The target was DNA N-6-adenine-methyltransferase.

Target sequence: MASKLKPKDNKFHKGNGNDGKHYWLTPDNLMKELNDEFKFDFDPCPYPKPEDFDGLTNEWGKSNYVNPPFGSIIHEGKKKGATAWVRKAIKENEKGKDVVFVFPIDKWILMMIKAGAEIRNLGDVKWLATEDKSEGKGTGRHIACFILKGKK

Starting minibinder sequence: MSEESDRITAEALRRLIAEIPESDPPGYRYALRALAEALDEGGSVRSFLEEYNGPPGFRERMERDIRELLKRQ

Predicted complex (target, then binder):
Amino acid sequence: MASKLKPKDNKFHKGNGNDGKHYWLTPDNLMKELNDEFKFDFDPCPYPKPEDFDGLTNEWGKSNYVNPPFGSIIHEGKKKGATAWVRKAIKENEKGKDVVFVFPIDKWILMMIKAGAEIRNLGDVKWLATEDKSEGKGTGRHIACFILKGKK
Amino acid sequence: MSEESDRITAEALRRLIAEIPESDPPGYRYALRALAEALDEGGSVRSFLEEYNGPPGFRERMERDIRELLKRQ
Repeated sequence: MASKLKPKDNKFHKGNGNDGKHYWLTPDNLMKELNDEFKFDFDPCPYPKPEDFDGLTNEWGKSNYVNPPFGSIIHEGKKKGATAWVRKAIKENEKGKDVVFVFPIDKWILMMIKAGAEIRNLGDVKWLATEDKSEGKGTGRHIACFILKGKK
Repeated sequence: MSEESDRITAEALRRLIAEIPESDPPGYRYALRALAEALDEGGSVRSFLEEYNGPPGFRERMERDIRELLKRQ
């Protein structure tokens, strides 16, 4: 039986540097389930991110999987958190694009409800650390999935 | 991905990016650009794909495109 490690070195909560800070990777089974349904062709919050990529500014794809950083980033000199990503998602959806937005529950959900998003509970997601693909603890994180379908 | 994929150059990837129709959604171009940048910095195709956690179709498409590039060399 493998030794039980305390999370003191906190691999499950570590930042990943400036561009990787608070980035958590989607487990393969969850990504496959969602992708089988939605056939994503864009990820506004990629890891690794190419130089000059800016998901808050760039045009998105037709079917978008949005897993924002689990904290704030600095964008154009200003601190930006989940609501910046939600506002962008709503604007892209207003252009006729599908958006699947996953994020821990917080005040931003009211914006998605007002926008008419379909809501799913993903349960306790075991996000993967960017450094080594190790699973986070998962427990205690309520992950909401909001779906904005493009108008046809 | 095989060891042969490490022969792919950033230049070959940039030519592939240029062949993608501008009317296509932009995401795959960005994924290939990230790979090309990783190679410029001394990384490898295998290492990049191991870390890649974007749309599943992009990883699979990169693997196919890389295999096709290797056949042409």

All structures and outcomes described here are a structural model's predictions, and none was measured.

## Trial 1: P56→Y

Predicted affinity with P56→Y declined from that of the starting design, which remained the current lead. In binder helix 5, proline had rested against target M31 and N35, whereas tyrosine kept only N35. The larger ring probably fitted this helical surface less well.

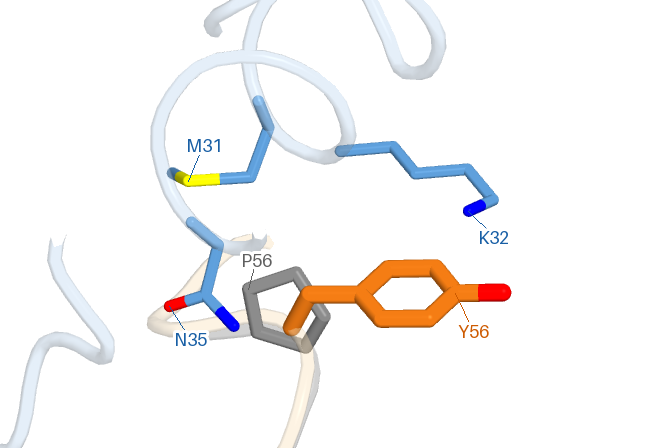
P56→Y beside target M31, K32 and N35, with the old side chain gray, the new one orange and target residues blue. The close-ups each come from a single predicted structure, whose polar contacts are dashed; the text counts only contacts that most of the models share.

## Trial 2: P26→S, P55→I

Assessed with P26→S and P55→I, the binder was predicted to fall far short of the current lead. These loop prolines had met target F42 and W60, and target F40 and D43, respectively. The variant could not be placed reliably, leaving each change's role unknown.

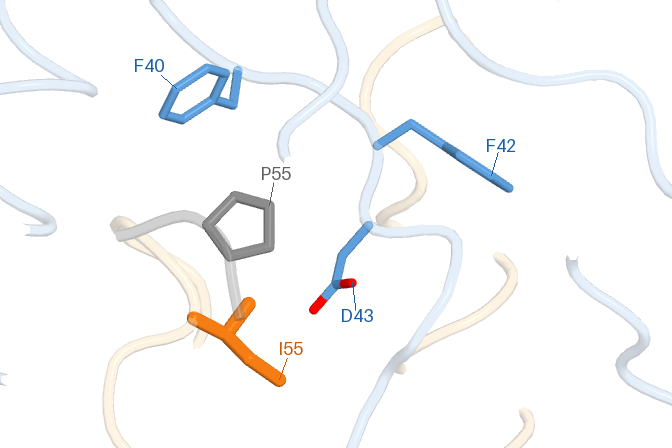
P55→I, laid onto the earlier design's pose, near target F40, F42 and D43.

## Trial 3: N53→R

For the binder carrying N53→R, modelled association was on par with the current lead, and the change was not kept. This loop position still touched target L25 but traded a hydrogen bond to the target T26 backbone for a salt bridge with D28. Binder E51 also paired with target K133, while binder P25 and P26 lost contacts, perhaps cancelling the gains.

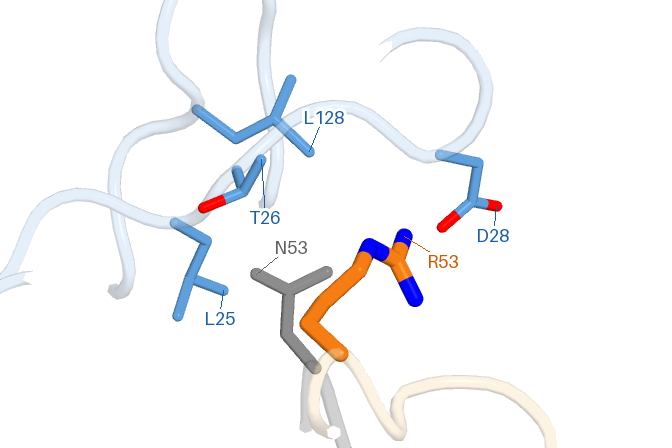
N53→R near target L25, T26 and D28.

## Trial 4: E51→K

Given E51→K, predicted binding rose, and the variant became the current lead. Both side chains at this helix 4 position only grazed target K133, and contacts with target K62 and W60 disappeared, so the contacts do not explain the gain.

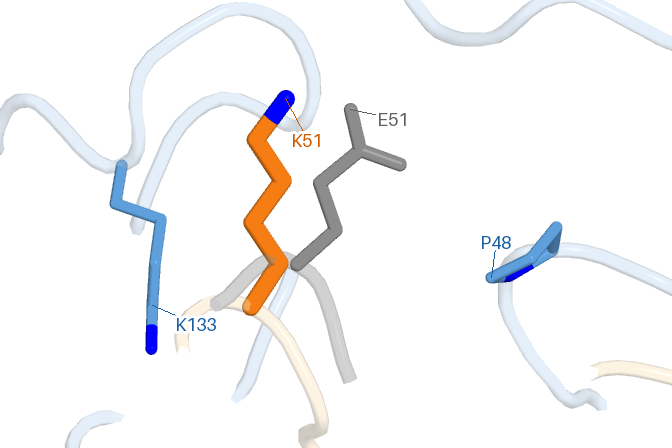
E51→K beside target P48 and K133.

## Trial 5: E50→M

Computed affinity with E50→M showed little departure from the current lead, so E50 stayed. Glutamate and methionine alike hardly reached target K133 from helix 4, suggesting that neither contributed much.

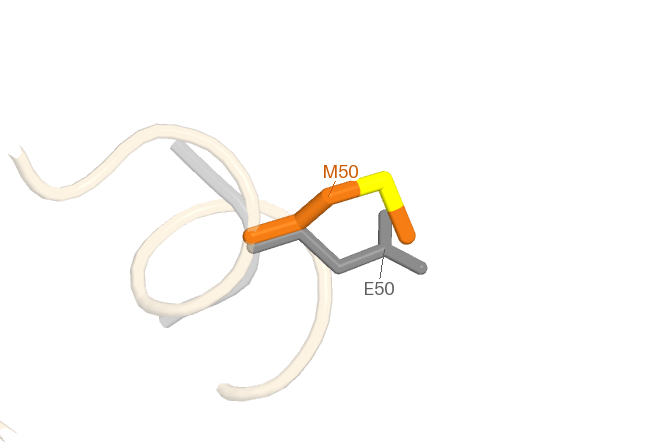
E50→M, with no target residue close enough to draw.

## Trial 6: P26→L, F48→M, F58→Y

With P26→L, F48→M and F58→Y, the binder underperformed the current lead in the model. The loop leucine still met target F42, and the helix 4 methionine still met target P48. In helix 5, tyrosine added a hydrogen bond to the target D41 backbone, while binder P55 exchanged target D43 for D41. These modest shifts offered no clear cause.

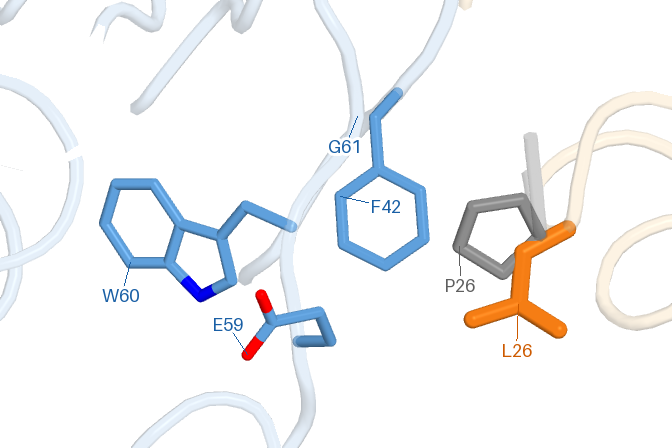
P26→L near target F42, W60 and G61.

## Trial 7: R33→F, N53→M

For the binder carrying R33→F and N53→M, predicted association was strongly disfavored relative to the current lead, and no dependable pose emerged. Binder R33, in helix 3, had leaned on target P50, and binder N53 had bonded to the target T26 backbone. Both replacements removed polar groups, and either could have been responsible.

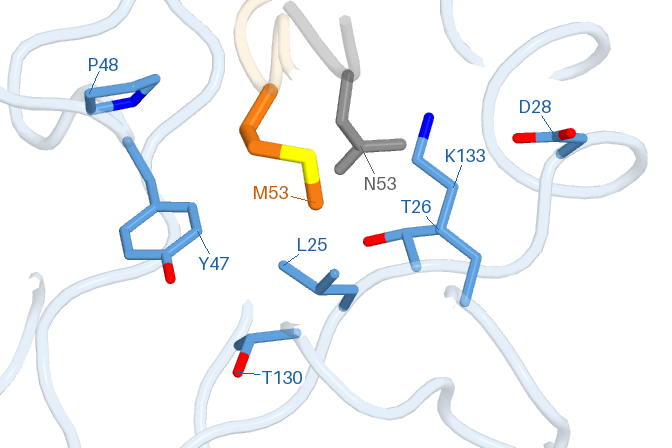
N53→M near target L25, T26 and Y47.

## Trial 8: P26→Y, P55→Y

Given P26→Y and P55→Y, expected binding dropped sharply, and the binder's placement became uncertain. Both loop prolines had touched target F42, with P55 also reaching target F40 and D43. Tyrosines may have crowded this patch, or loosened loops that proline's ring had restrained.

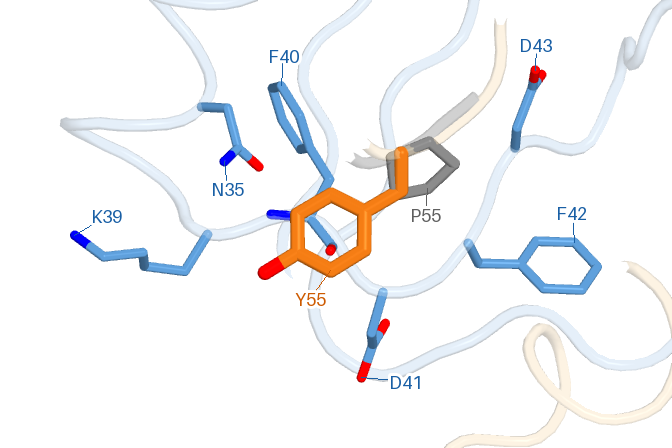
P55→Y, laid onto the earlier design's pose, near target F40, F42 and D43.

## Trial 9: Y30→T

Predicted affinity with Y30→T declined from the current lead. From helix 3, tyrosine had lain against target F42, P50 and F53 and hydrogen-bonded to target N58. Threonine kept only P50 and F53, and binder P55 also lost target F42. Although threonine has a hydroxyl too, it apparently lacked the reach and surface of the aromatic ring.

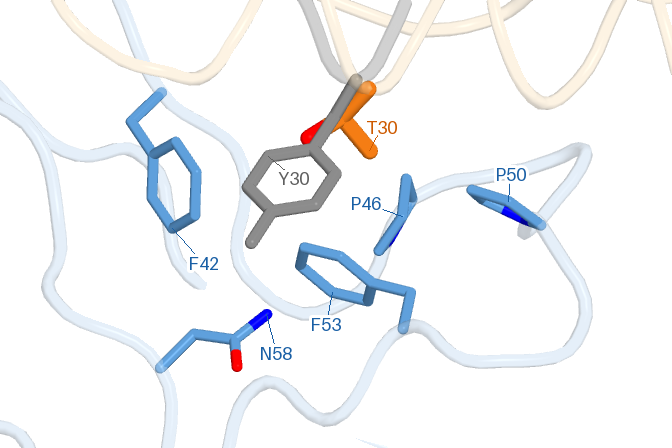
Y30→T among target F42, P50, F53 and N58.

## Trial 10: E37→H, F48→W, N53→L

Assessed with E37→H, F48→W and N53→L, the binder was predicted to trail the current lead badly. In helix 3, E37 had touched target P50 and bonded to the target E51 backbone, despite the nearby like charge. Binder F48 had covered target P48, and binder N53 had engaged target L25 and T26. Without a trustworthy new pose, the loss could not be traced.

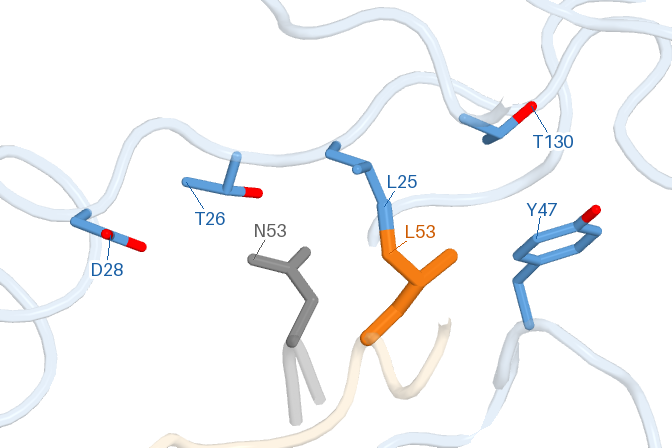
N53→L near target L25, T26 and Y47.

## Trial 11: P25→K, P26→I, A34→M

For the binder carrying P25→K, P26→I and A34→M, computed association was heavily disfavored, and the model settled on no clear arrangement. The loop prolines had touched target D41 and F42, while A34 in helix 3 had sat against target P50. A looser loop or crowding by methionine were both plausible causes.

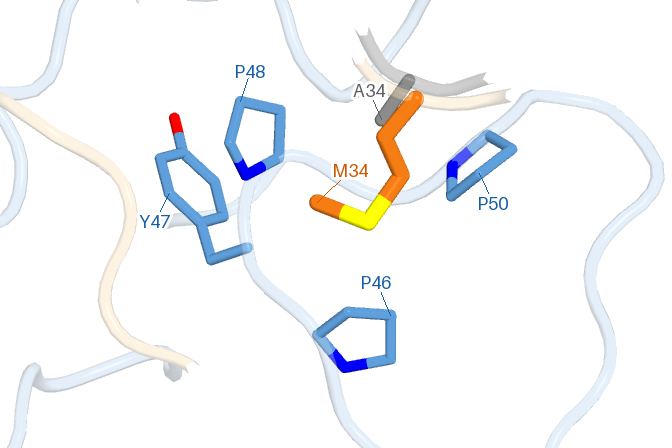
A34→M near target P46, Y47, P48 and P50.

## Trial 12: E50→R, F58→N

Given E50→R and F58→N, predicted binding rose, and both changes entered the current lead. Binder R50 made a backbone hydrogen bond with target K133. Binder N58 hydrogen-bonded to the target D41 backbone, where phenylalanine had offered only nonpolar contact, and an amide plausibly suited that polar site better. Binder P25, P26 and P55 also picked up target K62, W60 and D41, respectively. Neither change could be credited alone.

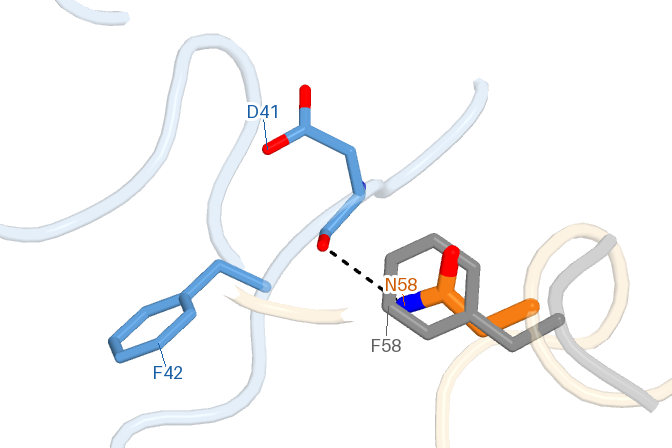
F58→N beside target D41 and F42.

## Trial 13: P25→R, N53→T, P56→L

Modelled affinity with P25→R, N53→T and P56→L declined steeply from the current lead. Arginine lost target K62, threonine bonded to target Y47 instead of T26, and leucine only brushed target M31 and N35. Binder Y30 and R50 also lost their hydrogen bonds. A new salt bridge from binder R33 to target D52 apparently could not compensate.

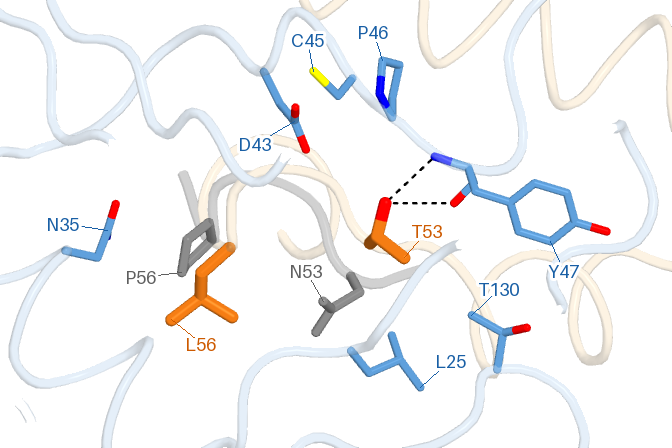
N53→T and P56→L near target L25, N35 and Y47.

## Trial 14: T9→S, P26→S, S44→T

Assessed with T9→S, P26→S and S44→T, the binder was predicted to outperform the current lead, and all three loop changes were carried forward. Binder S26 left target F42, W60 and G61 for D41, and neighboring binder G27 formed a backbone-to-backbone hydrogen bond with that same aspartate. Binder K51 also bonded to the target E131 backbone, though binder P25 and Y30 lost some packing.

Serine's flexibility may have let the loop settle against the target. Binder positions 9 and 44 made no lasting target contact, but their indirect help could not be excluded.

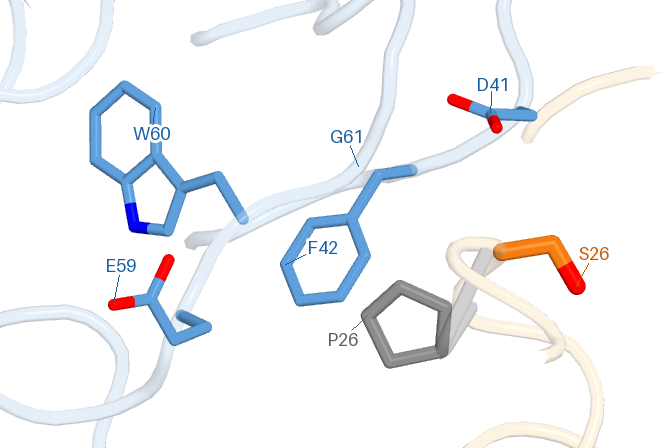
P26→S near target D41, F42, W60 and G61.

## Trial 15: S26→P, N58→F

For the binder carrying S26→P and N58→F, predicted association was strongly disfavored relative to the current lead. The restored proline returned to target F42, and the hydrogen bonds from binder G27 and position 58 to the target D41 backbone both vanished. This suggested that bonding to D41 mattered, without separating the two changes.

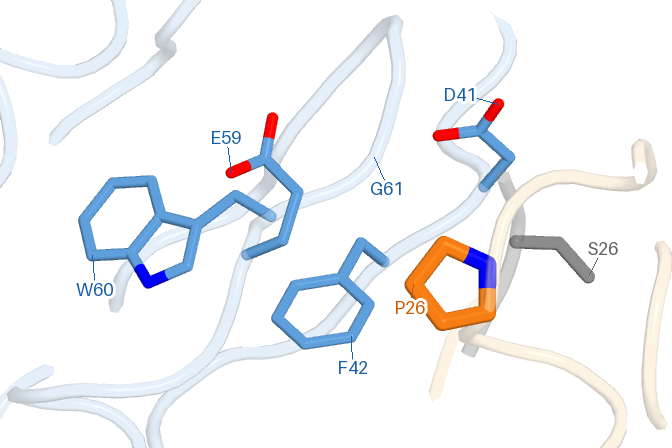
S26→P near target D41, F42 and W60.

## Trial 16: K51→V, P56→N

Given K51→V and P56→N, computed binding fell far below the current lead, with no convincing pose. Valine lacked the long polar side chain of the lysine that had bonded to target E131. Asparagine replaced the compact nonpolar ring that had met target M31 and N35. Either loss could have mattered.

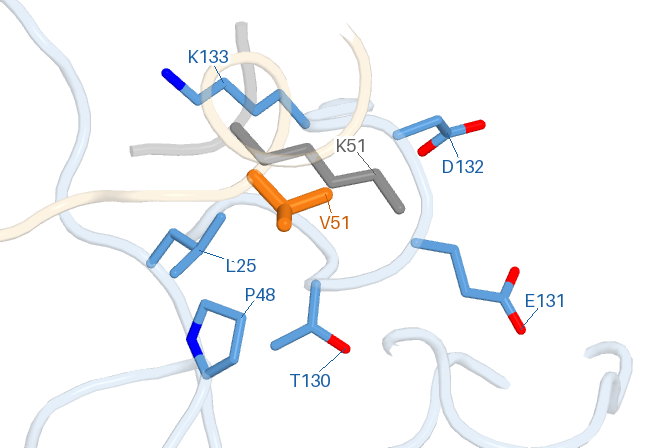
K51→V near target T130, E131 and K133.

## Trial 17: S26→Y, G27→V, N58→I

Expected affinity with S26→Y, G27→V and N58→I declined greatly from the current lead. All three binder positions had engaged target D41. Tyrosine added bulk, valine restricted the backbone, and isoleucine removed an amide. These may have disrupted the site, but the new pose was too uncertain to tell.

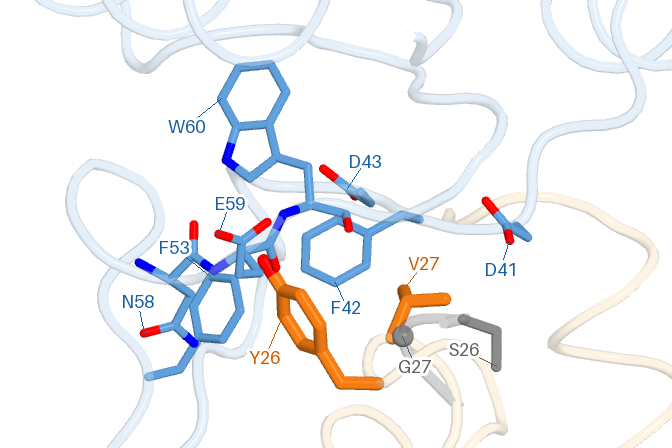
S26→Y and G27→V, laid onto the earlier design's pose, near target D41, F42 and W60.

## Trial 18: Y30→H, F48→V, N53→M

With Y30→H, F48→V and N53→M, the binder greatly underperformed the current lead in the model. Histidine kept target F42 and F53 but lost the bond to target N58, while valine still touched target P48. Methionine spread across target Y23, W24, L25 and Y47, giving up T26. Binder residues 25 to 27 also lost their hold on target K62 and D41, so the new contacts seemed a poor exchange.

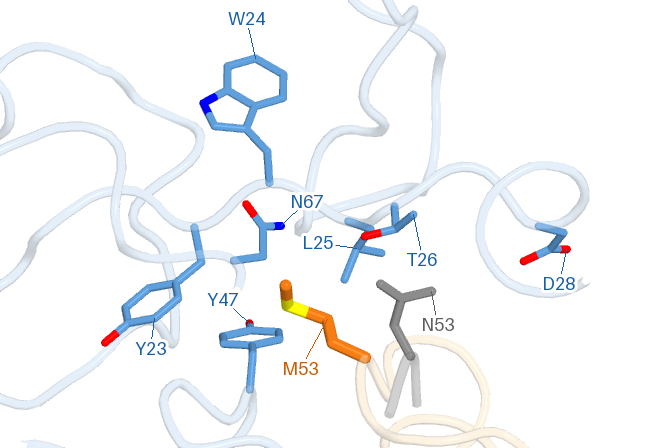
N53→M among target Y23, W24, L25 and Y47.

## The final design

The best design came from trial 14 and was predicted to bind far better than the start. It carried T9→S, P26→S, S44→T, E50→R, E51→K and F58→N, and its interface was modelled with confidence.

Final sequence: MSEESDRISAEALRRLIAEIPESDPSGYRYALRALAEALDEGGTVRSFLRKYNGPPGNRERMERDIRELLKRQ

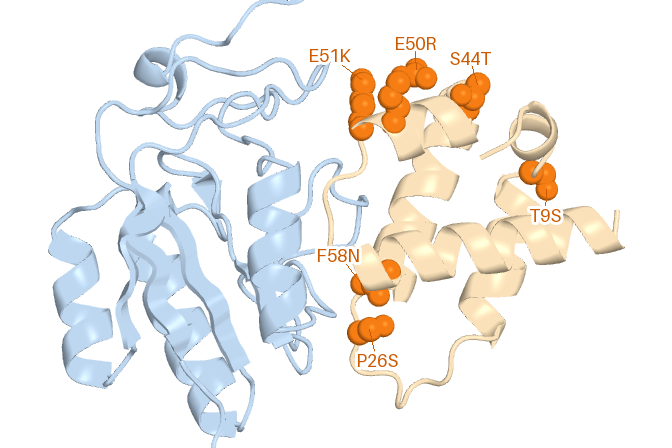
The whole final complex, with the target pale blue, the binder pale orange and side chains that differ from the start as orange spheres.

## What this target wants

The predictions favored hydrogen bonds to the target's backbone. Target D41 was best served by a small serine at binder position 26, glycine at 27 and asparagine at 58. Binder N53, K51 and E37 bonded to the backbones of target T26, E131 and E51, respectively.

Around these bonds, the model favored tyrosine at binder position 30, with its ring against target F42 and F53 and a bond to target N58. Compact prolines at binder positions 55 and 56 suited the target's F40–D43 loop and M31/N35 helix. Binder R33, A34 and F48 covered target P50 and P48, though none was tested alone.

The predictions argued against shortening binder Y30 or enlarging P56. Less certainly, because the changes came in groups, they also disfavored replacing binder P55, putting nonpolar side chains at position 53, and adding bulk or removing hydrogen-bonding groups beside target D41.